An aspartate stood out on the helical surface studied here, a negative charge among alanines and aromatic side chains. It belonged to the target, a phasin domain-containing protein from Cupriavidus, and the binder was a nanobody.

Target sequence: MQALNLEPLKAMQAASFDIVFGLTTKTLDACQQLTALGVQTFRESLSESQKHVLRASAVKDAPELFALQLSLVEPTTERMRNYVQRVCEIAAGTRAEYQKVAQAQFDSNLRNMQQALEKASQGAPSGTDGTWNAWQSTLASTAAFYDSMQQATQHAIELAEHQVIDAAATASSAARKANAESARSEAKR

Starting nanobody: QVQLQESGGGLVQPGGSLRLSCAASGRLSRANIDSWFRQAPGKEREFVATAVVLLGLRFYADSVQGRFTVSRDNAKNTVYLQMNSLKPEDTAVYYCAILNASFFSPPEQYWGQGTQVTVSS

Backbone model:
Amino acid sequence: MQALNLEPLKAMQAASFDIVFGLTTKTLDACQQLTALGVQTFRESLSESQKHVLRASAVKDAPELFALQLSLVEPTTERMRNYVQRVCEIAAGTRAEYQKVAQAQFDSNLRNMQQALEKASQGAPSGTDGTWNAWQSTLASTAAFYDSMQQATQHAIELAEHQVIDAAATASSAARKANAESARSEAKR
Amino acid sequence: QVQLQESGGGLVQPGGSLRLSCAASGRLSRANIDSWFRQAPGKEREFVATAVVLLGLRFYADSVQGRFTVSRDNAKNTVYLQMNSLKPEDTAVYYCAILNASFFSPPEQYWGQGTQVTVSS
Repeated sequence: MQALNLEPLKAMQAASFDIVFGLTTKTLDACQQLTALGVQTFRESLSESQKHVLRASAVKDAPELFALQLSLVEPTTERMRNYVQRVCEIAAGTRAEYQKVAQAQFDSNLRNMQQALEKASQGAPSGTDGTWNAWQSTLASTAAFYDSMQQATQHAIELAEHQVIDAAATASSAARKANAESARSEAKR
Repeated sequence: QVQLQESGGGLVQPGGSLRLSCAASGRLSRANIDSWFRQAPGKEREFVATAVVLLGLRFYADSVQGRFTVSRDNAKNTVYLQMNSLKPEDTAVYYCAILNASFFSPPEQYWGQGTQVTVSS
């Protein structure tokens, strides 16, 4: 097999390392974004808590205190909805970056495989040659593996989207339920 | 079970062009290998072209390199062989062959019944 030398193998090794490093870098970027969002959300919640304490300490009667607490339900619900939305945006952006890295690596691997197979088939005779039949089997196995990996990747992406959508719906439902309960409590007064 | 139906063969003058079609009935994987073979009278079946669409690979016999092009229309589930600059030596029965490959199943090879291509004055 005259197509086999060390230069294609060294190139494939370097490409594999670049994929691992790239995916690791994108994962770290996502973690950093989620951490920054969490810190920001905590700071906002702490600031609102301080405002609530100051306003509550200035309130003179129970009806006014109750109205103050109810007036903050809607802003709090919107802040939670915004937080969930930002988490979803970070997740979608990270998914897009993973898809970009995966696609670039698949394209690079395909180009390397194309070049190797073209070099090897230069010496292959007609389609009745055992060498050509062996390459057809190799191509079939490679194509089947690539298809399986693409389908697995797509299923993983769909599962992640489903989980994010479910989490957003759960957070929205909880916020609506809390808002309705607060409104009901106000009406009882 | 996949069944293959070739069409597009016929009589053409030297230097002419033909486009063979191979319509597949039935389910094929995305990982299939589309091949064309030909058999001239009194000769053994010989390889003409192969396409691995999912991998973007195409291979041609030396005798047809640069003259023939293999392609696939996934929407129509049809494989094509565009034959240009035809020579009398290209006269043969052309067969479509599809290897249906899947990671989780043994591959299955399907053959068409063939279509006659005749190149003569």

All structures were computed, and each change was judged from the predicted interface, without any measurement. Numbering runs sequentially along each chain, with no antibody scheme.

At the start, that aspartate, the target's Asp147, formed a salt bridge with Arg30 in the binder's CDR1. CDR2 lay against the target's Leu139 and Tyr146, while CDR3 reached from Gln136 to Ser148. Each candidate was compared with the working design, the best one so far.

## Candidate 1

A31I in CDR1, with S102L and F103Y in CDR3, left the modelled interaction about the same. Ile31 extended its reach to the target's Asp147, and Leu102 found no steady partner. Tyr103 traded contact with the target's Phe145 and Ser148 for hydrogen bonds to Asp147 and Gln151. Gains and losses may have cancelled, and none of the changes was kept.

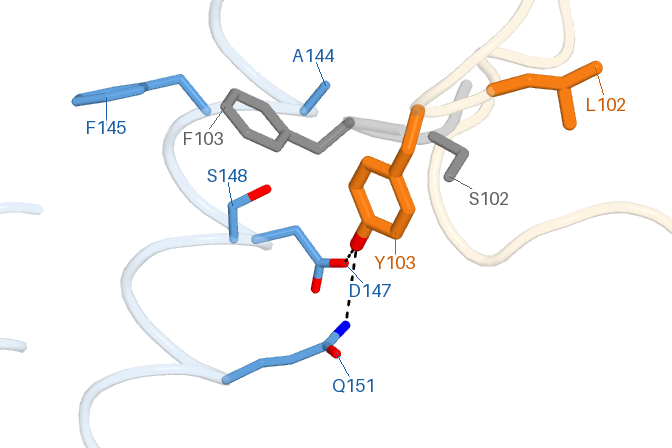
F103Y and S102L near the target's Ala144, Phe145, Asp147 and Gln151, with old side chains gray, new ones orange and target residues blue. Throughout, dashed lines are the polar contacts of just the one model drawn; the text goes by what most predictions agree on, which may be fewer bonds.

## Candidate 2

V52A in CDR2 made no real difference to predicted binding. The shorter side chain lost the target's Leu139, while the binder's Ser35 gained a hydrogen bond to Gln136 and Gln109 lost one. The valine contact seemed dispensable, but Val52 stayed.

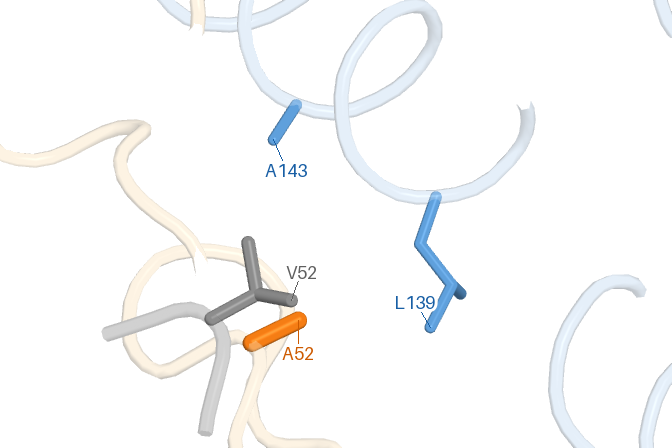
V52A beside the target's Leu139 and Ala143.

## Candidate 3

With G56R in CDR2, the modelled interaction got stronger. Glycine had only grazed the target's Gln114, whereas arginine rested against Leu110. No new salt bridge appeared, so added surface or a less flexible loop may have helped. Arg56 entered the working design.

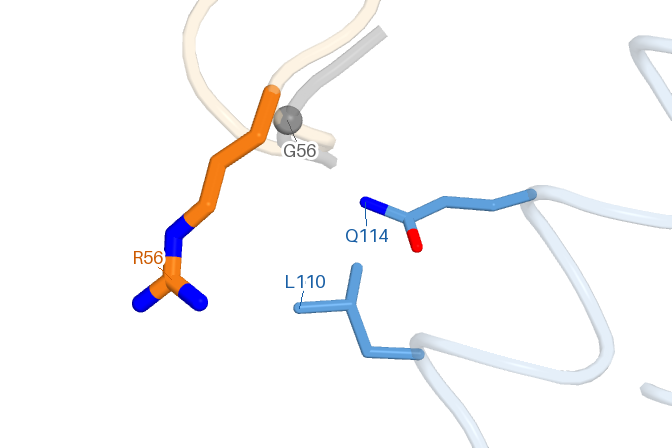
G56R with the target's Leu110 and Gln114.

## Candidate 4

L54F in CDR2 was predicted to bind far worse. Leucine had fitted against the target's Tyr146 and Asp147, but with phenylalanine the binder could not be placed reliably. The rigid ring was probably too bulky, and Leu54 remained.

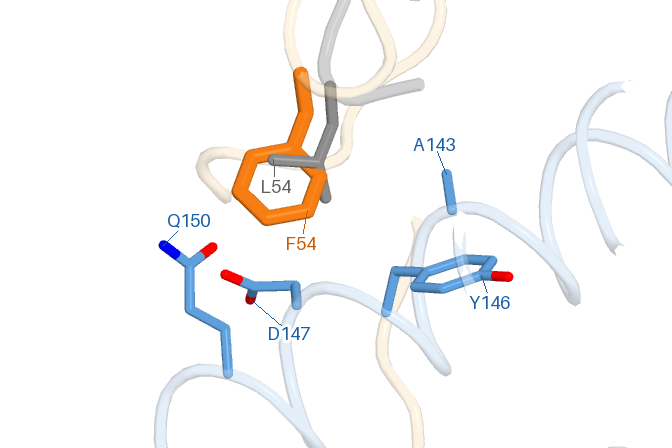
L54F near the target's Ala143, Tyr146 and Asp147.

## Candidate 5

Next door, L55I made the modelled interaction much weaker. Leu55 had nestled among the target's Leu110, Thr142, Ala143 and Tyr146, its backbone hydrogen-bonded to Gln114. Isoleucine gave no dependable binding position and was dropped. It is as large as leucine but branches nearer the backbone, which suggested that shape mattered here.

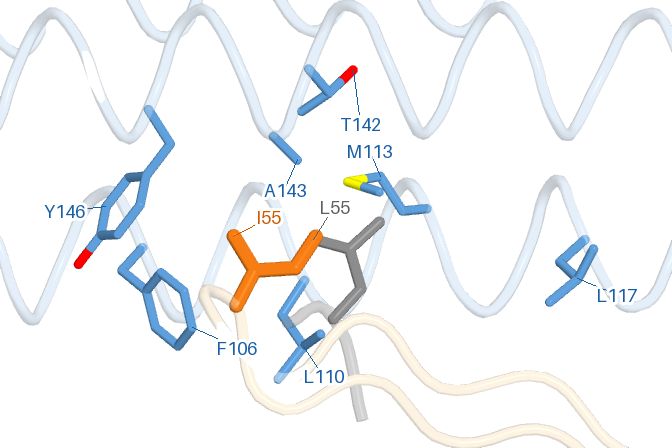
L55I among the target's Leu110, Thr142, Ala143 and Tyr146.

## Candidate 6

L55S and F59I in CDR2, together with S102W in CDR3, sharply weakened the modelled interaction. No convincing complex emerged, and all were discarded. Serine removed Leu55's hydrophobic bulk, isoleucine replaced a ring that had met the target's Ser121, Trp135 and Leu139, and tryptophan added bulk near Ala144. Their effects could not be separated.

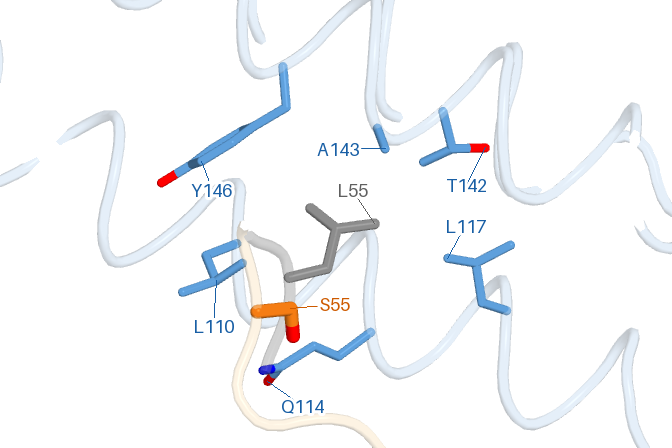
L55S, with the variant laid onto the earlier pose, near the target's Leu110, Thr142 and Tyr146.

## Candidate 7

Predicted binding held level with R56I in CDR2. Isoleucine only brushed the target's Leu110 and Gln114, so neither arginine's charge nor its closer contact with Leu110 appeared essential. Arg56 was retained.

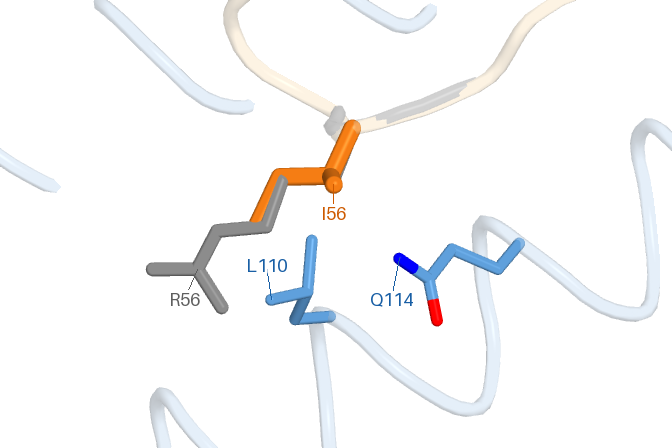
R56I beside the target's Leu110 and Gln114.

## Candidate 8

I33L, L54I and S102Y, one in each CDR, gave a design predicted to bind better. Leu33 still met the target's Leu139 and Ala140, Ile54 added Ala143 to its contacts with Tyr146 and Asp147, and Tyr102, like serine, merely skimmed Ala144. A closer fit at position 54 was plausible, but no change was isolated. All three were carried forward.

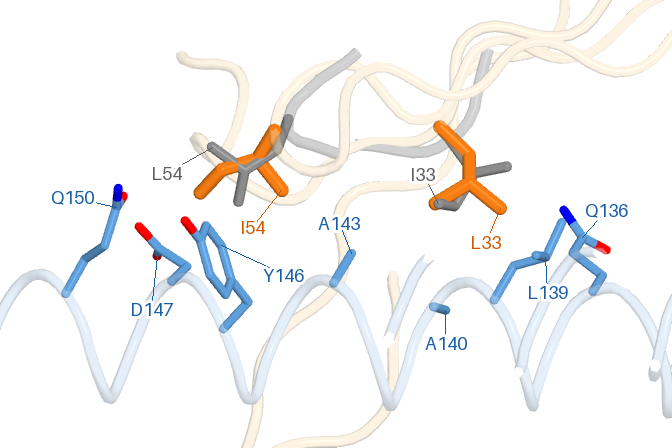
L54I and I33L along the target's Leu139, Ala140, Ala143, Tyr146 and Asp147.

## Candidate 9

R56K in CDR2 left the modelled interaction essentially unchanged. Lysine kept the charge but had only faint contact with the target's Leu110 and Gln114. Since it and isoleucine each matched arginine, the earlier gain may have come from replacing glycine at all. Arg56 stayed.

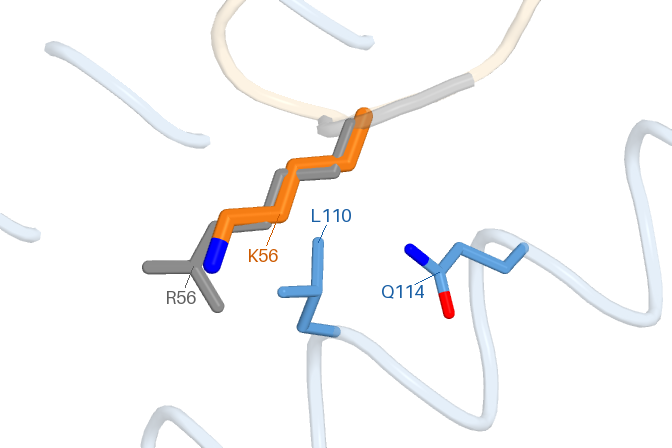
R56K near the target's Leu110 and Gln114.

## Candidate 10

F103L in CDR3 was predicted to bind about as well. Leucine kept the target's Phe145 but gave up Ala144 and Ser148. A smaller hydrophobic group apparently sufficed in this pose, though the working design kept Phe103.

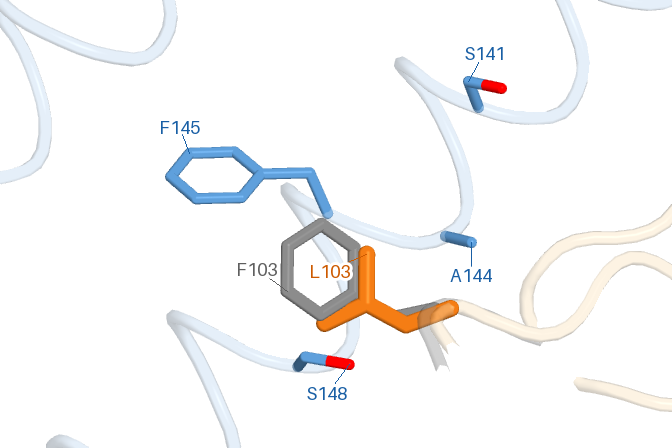
F103L facing the target's Ala144, Phe145 and Ser148.

## Candidate 11

After L33F in CDR1, the modelled interaction became far weaker. Leucine, like isoleucine before it, had sat against the target's Leu139 and Ala140, whereas phenylalanine left the binder's placement uncertain. There was probably too little room for a ring, and the change was rejected.

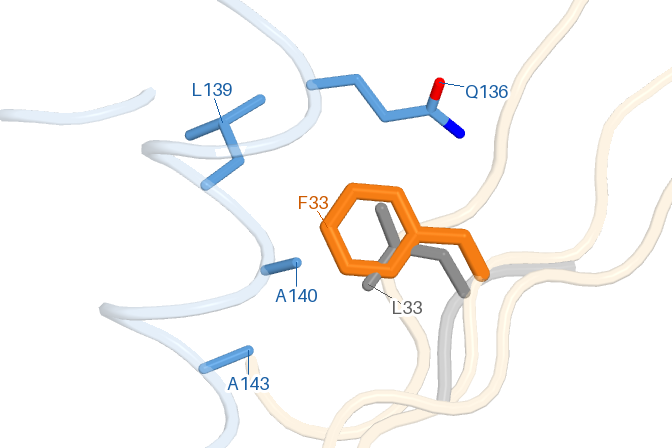
L33F at the target's Gln136, Leu139 and Ala140.

## Candidate 12

On its own, F103Y in CDR3 had little effect on predicted binding. Tyrosine preserved the ring's contacts with the target's Ala144, Phe145 and Ser148, and its hydroxyl gained no hydrogen bond to the target. It was not adopted.

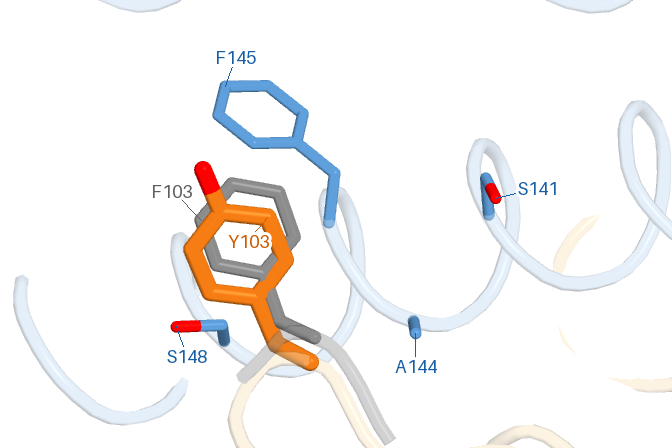
F103Y against the target's Ala144, Phe145 and Ser148.

## Candidate 13

I54W in CDR2 was predicted to bind much worse. Isoleucine had lain across the target's Ala143, Tyr146 and Asp147, but tryptophan yielded no trustworthy arrangement. As with phenylalanine, the likely problem was a large ring in a spot suited to a compact chain. Ile54 stayed.

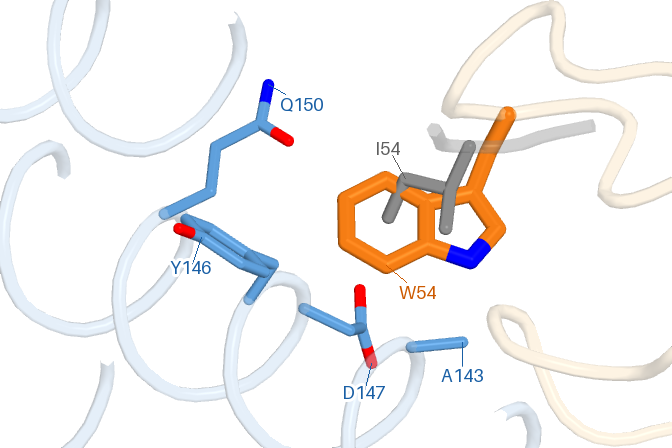
I54W near the target's Ala143, Tyr146 and Asp147.

## Candidate 14

Combining L33I in CDR1, I54R in CDR2 and L99I in CDR3 greatly weakened the modelled interaction. The isoleucines preserved the earlier contacts at their positions. Arg54 formed a salt bridge with the target's Asp147 and a hydrogen bond to Gln150, but lost Ala143 and Tyr146. That lost packing was a likely cause, although it was not tested alone, and the set was discarded.

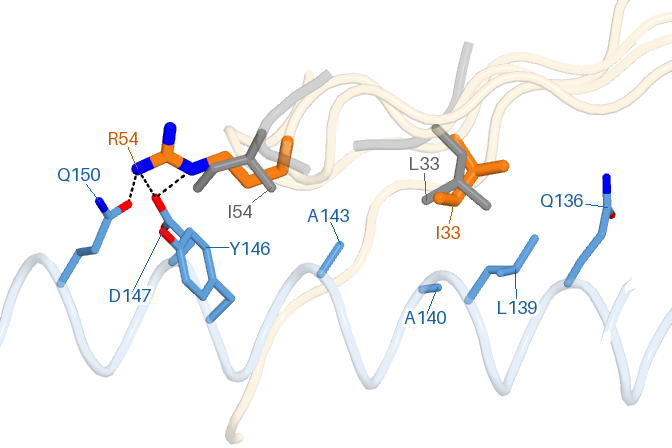
I54R and L33I with the target's Leu139, Ala143, Tyr146, Asp147 and Gln150.

## Candidate 15

Q109L in CDR3 made the modelled interaction stronger. Glutamine's hydrogen bond to the target's Gln136 vanished, leucine found no steady partner, and the binder shifted. Its Leu33 now reached Gln136, and its framework Phe47 met the target's Phe106. Leu55 left Leu110 and Thr142, and its backbone hydrogen bond moved from the target's Gln114 to Gln99. The benefit therefore seemed indirect, and Leu109 joined the working design.

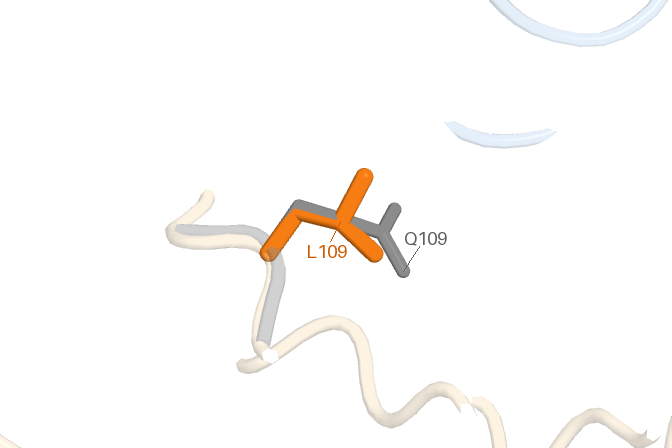
Q109L, with the old binder laid onto the new pose and no target residue close enough to be drawn.

## Candidate 16

On this background, F103Y in CDR3 was predicted to bind far worse. Tyrosine held only the target's Ala144, losing Phe145 and Ser148. The shifted pose may have accommodated the hydroxyl less well, so the earlier tolerance did not transfer. Phe103 remained.

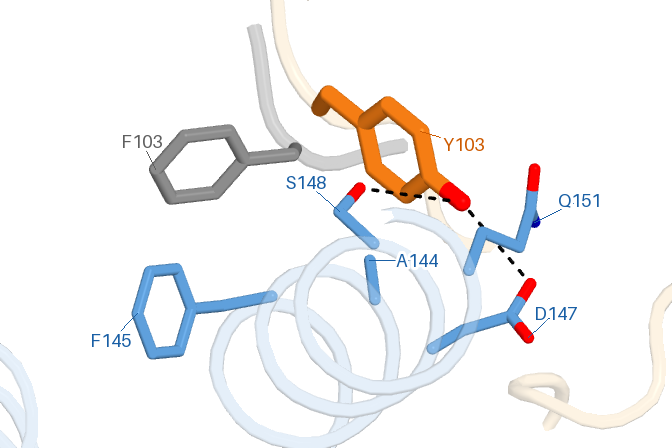
F103Y near the target's Ala144, Phe145 and Ser148.

## Candidate 17

The modelled interaction got much weaker with L99E in CDR3. Leucine had covered the target's Gln136 and Ala140, while glutamate only hydrogen-bonded to Gln136. The binder shifted again: Phe47 lost the target's Phe106, and Leu55 returned to Leu110 and Gln114. Placing a charge in a hydrophobic contact probably cost more than the bond repaid, and Leu99 was kept.

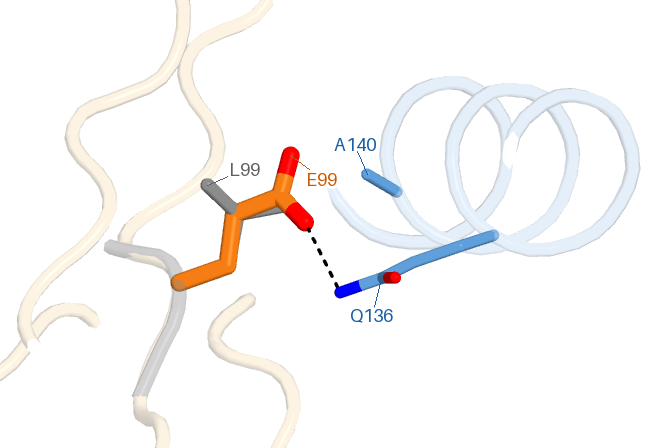
L99E, with the old binder laid onto the new pose, beside the target's Gln136 and Ala140.

## What the target favors

The best design was candidate 15, carrying I33L, L54I, G56R, S102Y and Q109L. It was predicted to bind far better than the starting nanobody, with moderate confidence in its interface.

Final nanobody: QVQLQESGGGLVQPGGSLRLSCAASGRLSRANLDSWFRQAPGKEREFVATAVVILRLRFYADSVQGRFTVSRDNAKNTVYLQMNSLKPEDTAVYYCAILNAYFFSPPELYWGQGTQVTVSS

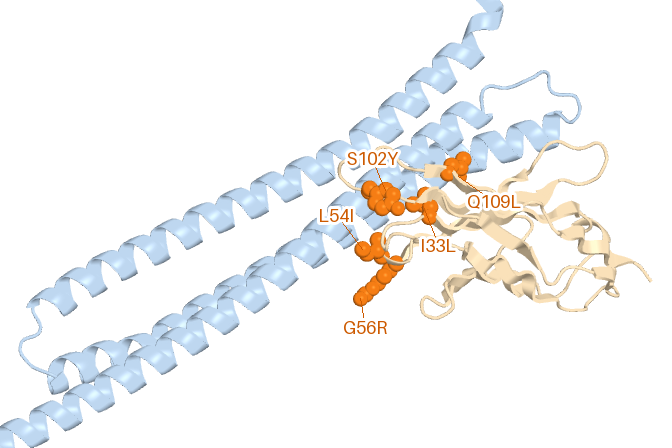
The final complex, with the target pale blue, the binder pale orange and side chains that differ from the start as orange spheres.

The predictions favored compact hydrophobic side chains along the target's helix from Gln136 to Asp147. On the binder, that meant leucine or isoleucine at 33 against Leu139 and Ala140, isoleucine or leucine at 54 and leucine at 55 against Tyr146, and leucine at 99 over Gln136 and Ala140. In the final pose, Phe103 suited the target's Phe145.

The binder's Phe47 and Phe59 also met the target's Phe106, while Arg30 and Asp62 formed salt bridges with its Asp147 and Arg111, though none was changed alone. Position 56 favored arginine over glycine and accepted isoleucine or lysine before the pose shifted. Leucine at 109 was preferred without any steady contact of its own.

The predictions argued against aromatic rings at 33 and 54, isoleucine at 55, glutamate at 99 and, in the final pose, tyrosine at 103. Wherever a changed side chain gained a polar bond at the expense of hydrophobic packing, predicted binding did not improve.